Mutating an antibody Fv against a peptidase S26 domain

The target is a peptidase S26 domain-containing protein from Candidatus Woykebacteria, possibly just one domain of it. Its site is a lysine-rich surface of strands, loops and helix.

Target sequence: MWFPFSRYKVVGHSMEPTFRDGDPLWVNRLSYLFSSPKLDDIVTIQLQGQRGKVLLKKIKKVTKDSKYFVEGLNKTDSYDSRHFGPIDKNKILGKVIKKY

Starting Fv: VH: EVQLQESGPSLVKPSQTLSLTCSVTGDSITNQYWSWIRKFPGNKLEYMGYISGKGDTLYHPSLKSRISITRDTSKNQYYLQLNSVTTEDTATYYCASDSDYVWGAGTTVTVSS VL: DIVLTQSPATLSVTPGDSVSLSCRASQSINRMLHWYQQKSHESPRLLIKYATTRDSGIPSRFSGSGSGTDFTLSINSVETEDFGMYFCQQEYTDLWTFGGGTKLEIK

Modelled complex:
């Protein structure tokens, strides 16, 4: 049986010091099939379809209209919802389970 | 609709601990960040800190040695504890939802001998 | 700390006048600026979020503009219920900071 998780390598510094550039992570891409993303989940997102970079962010807010305000942990070095606004669920690719 | 209500004493003596309760209805306190904010005489507002949906806290640096924000998820309540108060802690204290920007009615606390 | 400077401290106006209230941030906060109204003996009421978006139920005579460091709350044709304090608040950082307020009072 294959693992239900995918691997993700952290790119950039927006999640420092918790997640450093190059850190390998396990991401569950199936977490949100039957449940919604939740506050404080660490997620992978993709803003520009399949061609866009995959970013690692934390869900800071869940709005009443089920949009997600996401932020990097390193707020001074993060391009996040403070710049592009809350995002739809379909921009959220999966939930980070752990660093390995 | 999220609603918040503060409760606690209106008078506290210097050097004592100020303890306030915020009762939340309309949402689980695990679903948002929740804060304490105070308004001093003269209309200055100070964000005192928050408690996250997972229970992590962040405090204003000027208060970090004296402040504690805790919660009880079974009661859907969160709490402010401010130790070693002085007359400078006289203020109206608000609890607030950081996602909905809804504030409680506020409770005025006077620190006086 | 991000300092928010509101001006003027007091505006004295007659109902029907149109007014603009200024909030200036000490560094860019993008659009992470909110406006509140607080009347005597009431808690703050959110008017405008993210610089320009009226909260649900807020009359259209209230509008917000600006981004970066300079923000404006406009009230078109002030009504008698509009008198009170107005605060700006930034949410660019985890520790919110507030402006000193503008008192809107009847002339």
């Amino acid at each position: 049986m294959w693992f239900p998780f995918s691997r993700y390598k952290v790119v950039g510094h927006s999640m420092e010091p918790t997640f450093r550039d190059g850190d390998p992570l396990w991401v569950n891409r199936l977490s949100y099939l039957f449940s919604s993303p939740k506050l404080d989940d660490i997620v992978t997102i993709q803003l520009q379809g399949q061609r866009g970079k995959v970013l690692l962010k934390k869900i800071k807010k869940v709005t009443k209209d089920s949009k997600y305000f996401v932020e990097g942990l390193n707020k001074t070095d993060s391009y996040d919802s403070r710049h592009f606004g809350p995002i739809d669920k379909n921009k959220i690719l999966g939930k980070v389970i752990k660093k390995y | 609709e999220v609603q918040l209500q503060e409760s606690g004493p209106s008078l506290v003596k210097p050097s004592q601990t100020l303890s306030l309760t915020c009762s939340v209805t309309g949402d689980s306190i695990t679903n948002q960040y929740w804060s304490w904010i105070r308004k001093f005489p003269g209309n200055k507002l100070e964000y005192m800190g928050y408690i996250s949906g997972k229970g992590d806290t962040l405090y204003h640096p000027s208060l970090k040695s004296r402040i504690s924000i805790t919660r009880d998820t079974s009661k859907n309540q969160y709490y402010l504890q401010l130790n070693s108060v002085t007359t400078e802690d006289t203020a109206t204290y608000y609890c607030a939802s950081d996602s909905d920007y809804v504030w409680g009615a506020g409770t005025t606390v006077t620190v006086s001998s | 700390d991000i300092v928010l400077t509101q001006s003027p401290a007091t505006l004295s106006v007659t109902p029907g006048d149109s007014v603009s209230l200024s909030c200036r941030a000490s560094q860019s906060i993008n659009r992470m600026l909110h406006w509140y109204q607080q009347k005597s003996h009431e808690s703050p009421r959110l008017l405008i979020k993210y610089a320009t978006t009226r909260d649900s139920g807020i009359p259209s005579r209230f509008s917000g503009s600006g981004s970066g460091t300079d923000f404006t709350l406009s009230i078109n044709s002030v009504e008698t219920e509009d008198f009170g304090m107005y605060f700006c608040q930034q949410e660019y950082t985890d520790l919110w900071t507030f402006g000193g307020g503008t008192k809107l009072e009847i002339k």

Numbering is sequential along each chain. All structures and outcomes here are computed, and none is measured.

The target presents D40, K58, K60, K61, V62, F69 and E71 on strands, L39, K75 and T76 in loops, and R82 and H83 in a helical segment. The heavy chain starts mainly over L39 and D40, the light chain reaches F69, K75, R82 and H83, and both meet K60 and K61. Each variant is compared with the parent sequence, the best design so far.

1. Heavy-chain N31G and G53L with light-chain E91D are far inferior by the score. No reliable complex is predicted. In the parent, N31 and G53 only graze the target's L39 region, while E91 forms a salt bridge with target K61. Aspartate may be too short for that bridge, or leucine too bulky beside target D40.

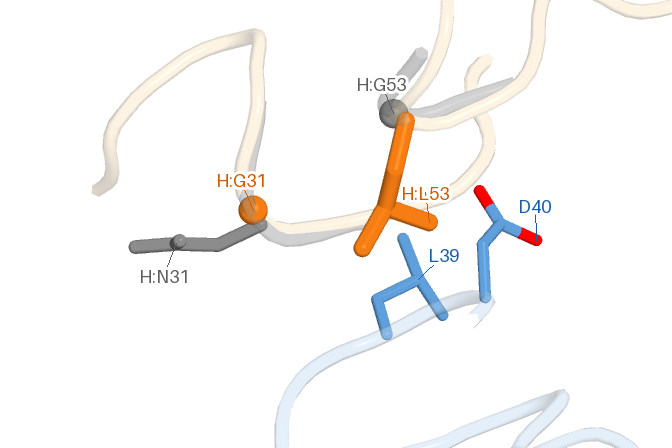
Heavy-chain G53L and N31G overlaid on the parent pose near L39 and D40, with old side chains gray, new ones orange and target residues blue. In every panel, a dashed line is a polar contact in that particular model; the text counts only contacts that most of the models share.

2. With light-chain N30F, M32I and T93L, the modelled interface improves, and this becomes the parent sequence. In CDR-L1, F30 trades hydrogen bonds to target H83 and the R82 backbone for packing against H83. I32 keeps methionine's contact with R82 but loses F69. L93 brushes target K75, T76 and R82, where threonine had no steady partner. Light-chain Y92 now also packs and hydrogen-bonds with H83, and heavy-chain K54 gains a backbone hydrogen bond to target D40. Better nonpolar coverage of the helix may explain the gain.

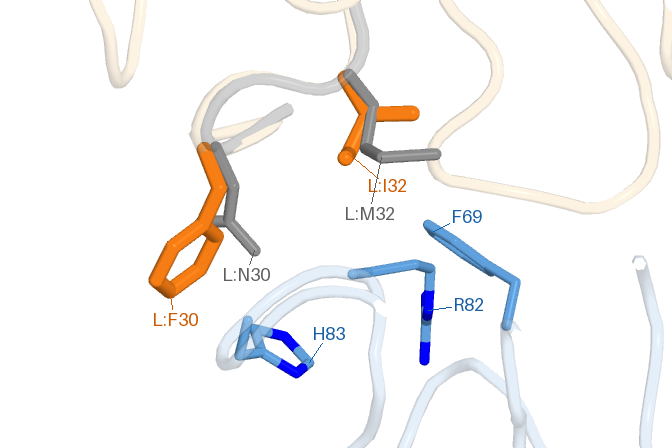
Light-chain N30F and M32I with target F69, R82 and H83.

3. Heavy-chain S99D plus light-chain Y50R and Y92L make the modelled interface deteriorate sharply. The Fv finds no dependable placement. Y50 hydrogen-bonded to target K61 and lay against F69, while Y92 covered R82 and H83; S99 merely skimmed K61. Both rings are gone, and arginine near K61 could add repulsion.

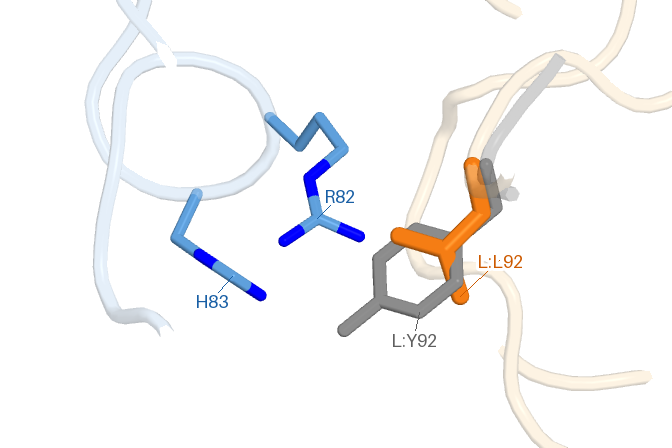
Light-chain Y92L overlaid on the parent pose beside target R82 and H83.

4. The variant with heavy-chain N31F, Y33N and S99K scores far below the parent. Its docking is uncertain. Y33 in CDR-H1 rested on target L39, D40 and K60 and hydrogen-bonded to D40 and K58, a span asparagine is unlikely to cover. The other positions made only light contact, though K99 would bring positive charge toward target K61.

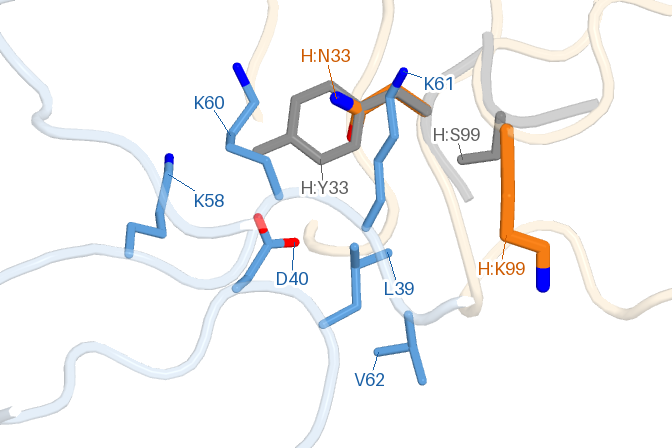
Heavy-chain Y33N and S99K overlaid on the parent pose near target D40, K58, K60 and K61.

5. Heavy-chain Y33F and G53N are also much inferior by the score. No convincing complex emerges. Phenylalanine keeps the ring but lacks the hydroxyl for hydrogen bonding to target D40 and K58. Meanwhile, the G53 backbone bonds to D40 in this parent, and a side chain could disturb that close approach. Either change could be responsible.

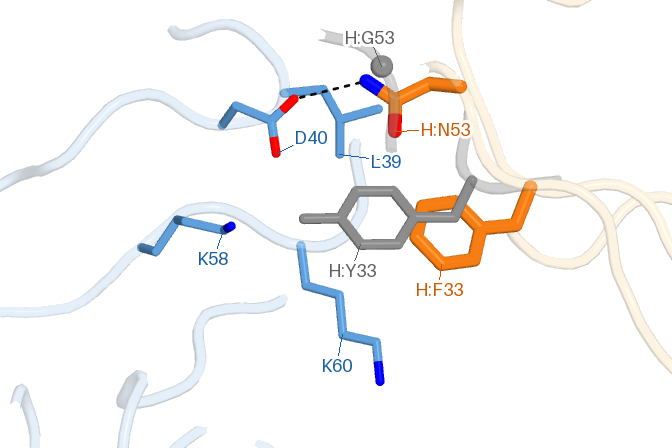
Heavy-chain Y33F and G53N with target L39, D40, K58 and K60.

6. Pairing heavy-chain Q32T with light-chain Y92I causes a large deterioration in the modelled interface. The binding mode is left unresolved. Q32 only brushed target L39, so the likelier cause is in CDR-L3: branched isoleucine cannot reproduce tyrosine's flat face or side-chain hydrogen bonding near target R82 and H83.

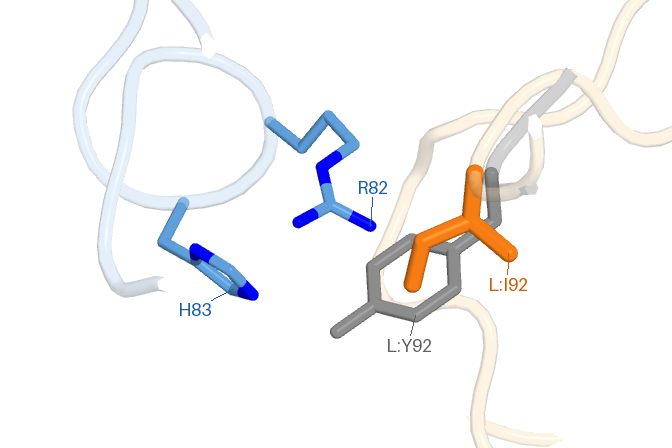
Light-chain Y92I overlaid on the parent pose next to target R82 and H83.

7. Heavy-chain N31T with light-chain E91W is inferior by the score. T31 grazes target L39 as asparagine did. W91 packs against target K61 and F69 but gives up the K61 salt bridge. Light-chain Y50 loses its hydrogen bond to K61, and heavy-chain Y33 and K54 each lose some contact with target D40. Heavy-chain D98 gains a backbone bond to K61, and light-chain L93 settles against target K75. The added packing apparently does not repay these losses.

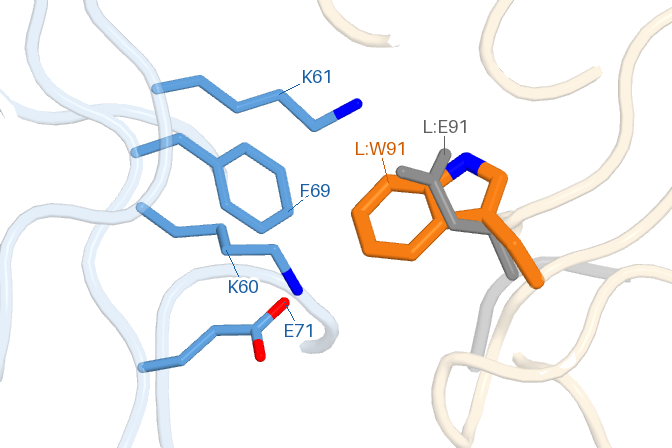
Light-chain E91W among target K60, K61, F69 and E71.

8. Under heavy-chain Y33H and light-chain F30G and D94N, the modelled interface deteriorates greatly. No trustworthy arrangement is found. Histidine shortens the reach toward target D40 and K58, glycine removes the ring against H83, and asparagine lacks the charge that paired D94 with K60 and K75. Relieving D94's possible repulsion from target E71 is evidently not enough.

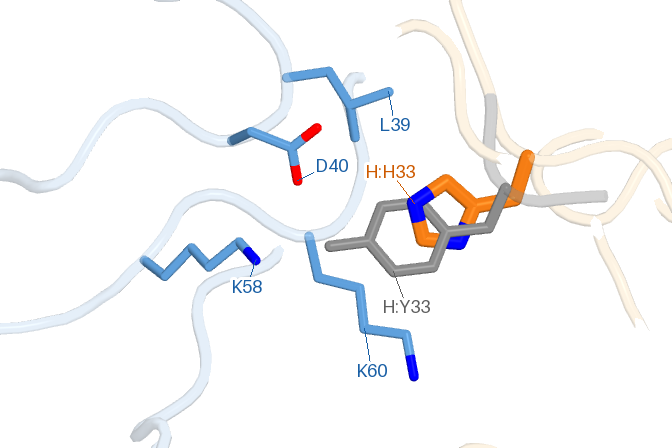
Heavy-chain Y33H with target L39, D40, K58 and K60.

9. Heavy-chain S99P and D100G with light-chain Y92P give a far inferior score. The model cannot place the Fv with confidence. Glycine removes D100's salt bridge to target K64, and P92 removes the ring against R82 and H83. S99 made little contact, but proline and glycine could also reshape these CDR3 loops.

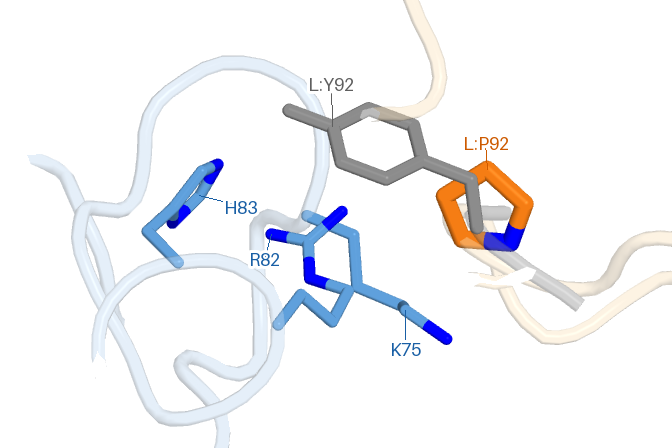
Light-chain Y92P overlaid on the parent pose near target K75, R82 and H83.

10. For heavy-chain N31G, S99M and Y101S, the score is again much worse. The complex is poorly defined. N31 and S99 were marginal contacts, whereas Y101 in CDR-H3 hydrogen-bonded to target K61. Serine keeps a hydroxyl, but probably holds it too far away.

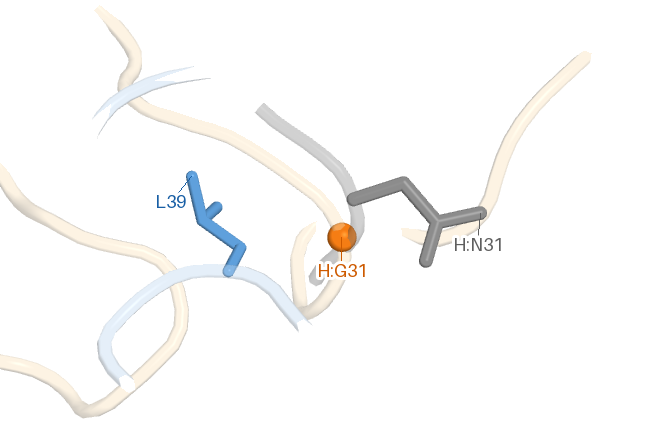
Heavy-chain N31G beside target L39.

11. The modelled interface deteriorates severely with heavy-chain Y33N and light-chain I32Y. No credible docking results. Asparagine again takes away the ring spanning target L39, D40 and K60, and tyrosine may be too large where I32 rested on target R82.

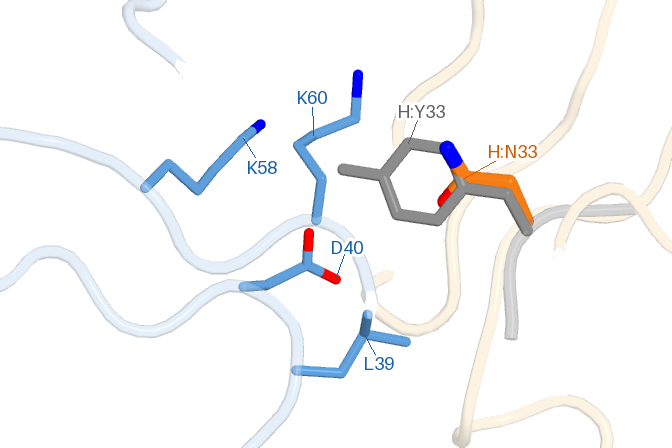
Heavy-chain Y33N overlaid on the parent pose near target L39, D40, K58 and K60.

12. Heavy-chain N31D and K54L together with light-chain Y50N are inferior by a wide margin in the score. The Fv's position is uncertain. K54 in CDR-H2 lay against target D40 and bonded to it through the backbone. Replacing it and adding D31 makes that neighbourhood more negative, which may suit D40 poorly. N50 also lacks the ring that reached target K61 and F69.

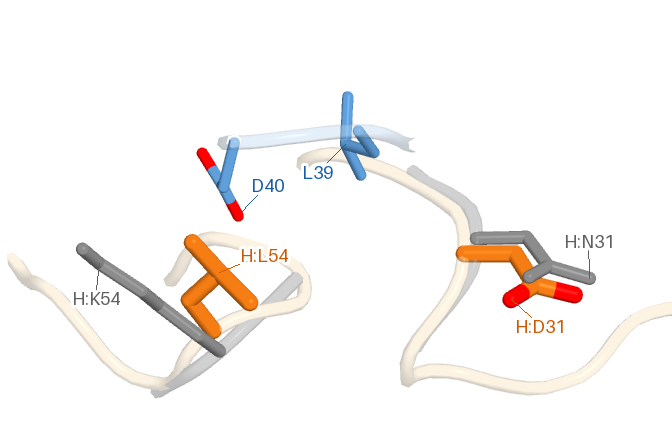
Heavy-chain K54L and N31D overlaid on the parent pose beside target L39 and D40.

13. Heavy-chain D98N and S99N are superior by the score, and this variant becomes the parent sequence. Both CDR-H3 positions previously only skimmed target K61. Now the N98 backbone hydrogen-bonds to K61, while N99 packs against it and hydrogen-bonds to the target's V62 backbone. An amide suits an exposed strand backbone, which plausibly helps, although the mutations are not tested separately.

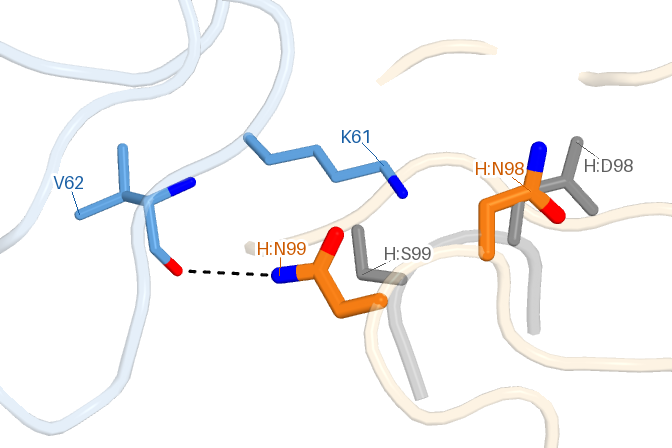
Heavy-chain S99N and D98N with target K61 and V62.

14. Heavy-chain Q32L and N99L make the modelled interface deteriorate steeply. L32 still only grazes target L39. L99 keeps the packing against target K61 but loses the hydrogen bond to V62. At target D40, heavy-chain G53 loses its backbone bond while K54 gains a bond to the target backbone. Leucine resembles asparagine in size, so the missing amide is a reasonable suspect, though Q32L may contribute.

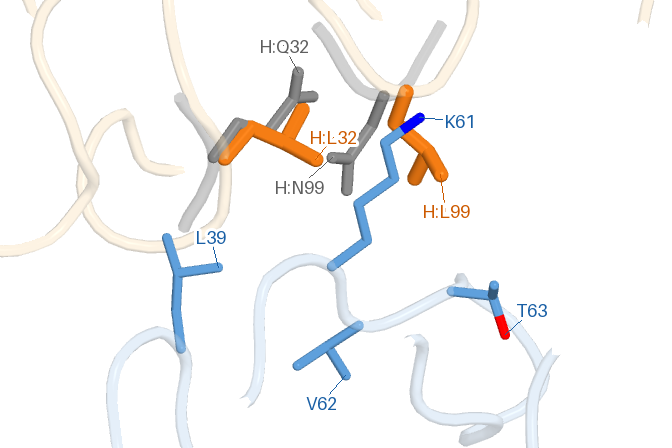
Heavy-chain N99L and Q32L with target L39, K61, V62 and T63.

15. Light-chain Y50E, E91D and D94Y prove far inferior by the score. The Fv shifts on the target. Neither E50 nor D91 holds a steady contact, so their predecessors' bonds to target K61 are gone. Y94 just brushes target L73 instead of pairing with K60 and K75, and heavy-chain G53 and K54 lose their backbone bonds to target D40. Acidic groups near these lysines seem to need the right reach and position.

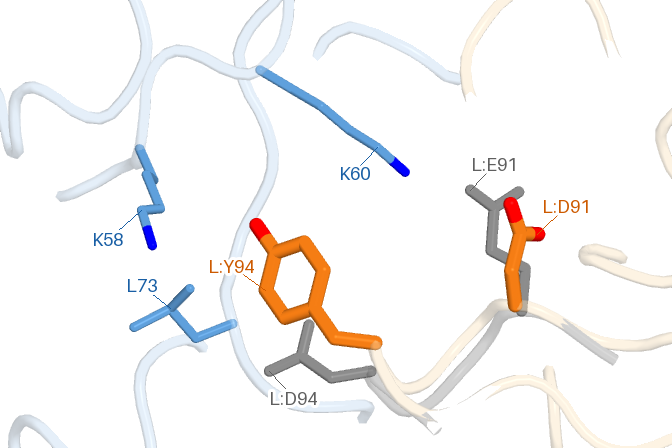
Light-chain D94Y and E91D with target K58, K60 and L73, with the parent overlaid on the variant's pose.

The best design is variant 13, carrying light-chain N30F, M32I and T93L and heavy-chain D98N and S99N. It is far superior to the start by the score, and its interface is predicted with confidence.

Final Fv: VH: EVQLQESGPSLVKPSQTLSLTCSVTGDSITNQYWSWIRKFPGNKLEYMGYISGKGDTLYHPSLKSRISITRDTSKNQYYLQLNSVTTEDTATYYCASNNDYVWGAGTTVTVSS VL: DIVLTQSPATLSVTPGDSVSLSCRASQSIFRILHWYQQKSHESPRLLIKYATTRDSGIPSRFSGSGSGTDFTLSINSVETEDFGMYFCQQEYLDLWTFGGGTKLEIK

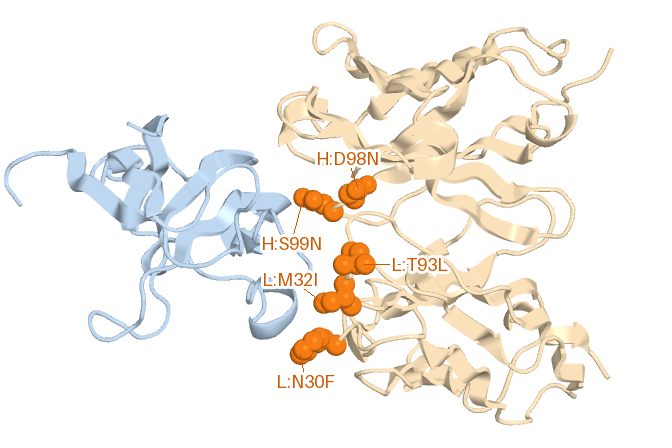
The final complex, with the target pale blue, the Fv pale orange and side chains that differ from the start as orange spheres.

The predictions favor surrounding target K61 with a long acid at light-chain 91, tyrosines at light-chain 50 and heavy-chain 101, and asparagines at heavy-chain 98 and 99, the latter reaching the V62 backbone. For target K60 and K75, they favor aspartate at light-chain 94.

Around target L39 and D40, the preferred set is heavy-chain Y33, with both ring and hydroxyl, beside the backbone contacts of G53 and K54. Target R82 and H83 suit aromatic rings at light-chain 30 and 92 and a moderately sized nonpolar residue at 32.

The predictions argue against replacing the contact tyrosines, shortening or neutralizing the light-chain acids, adding positive charge near target K61, or trading polar bonds there for nonpolar bulk. Every variant combines mutations, so these preferences for individual positions remain inferences.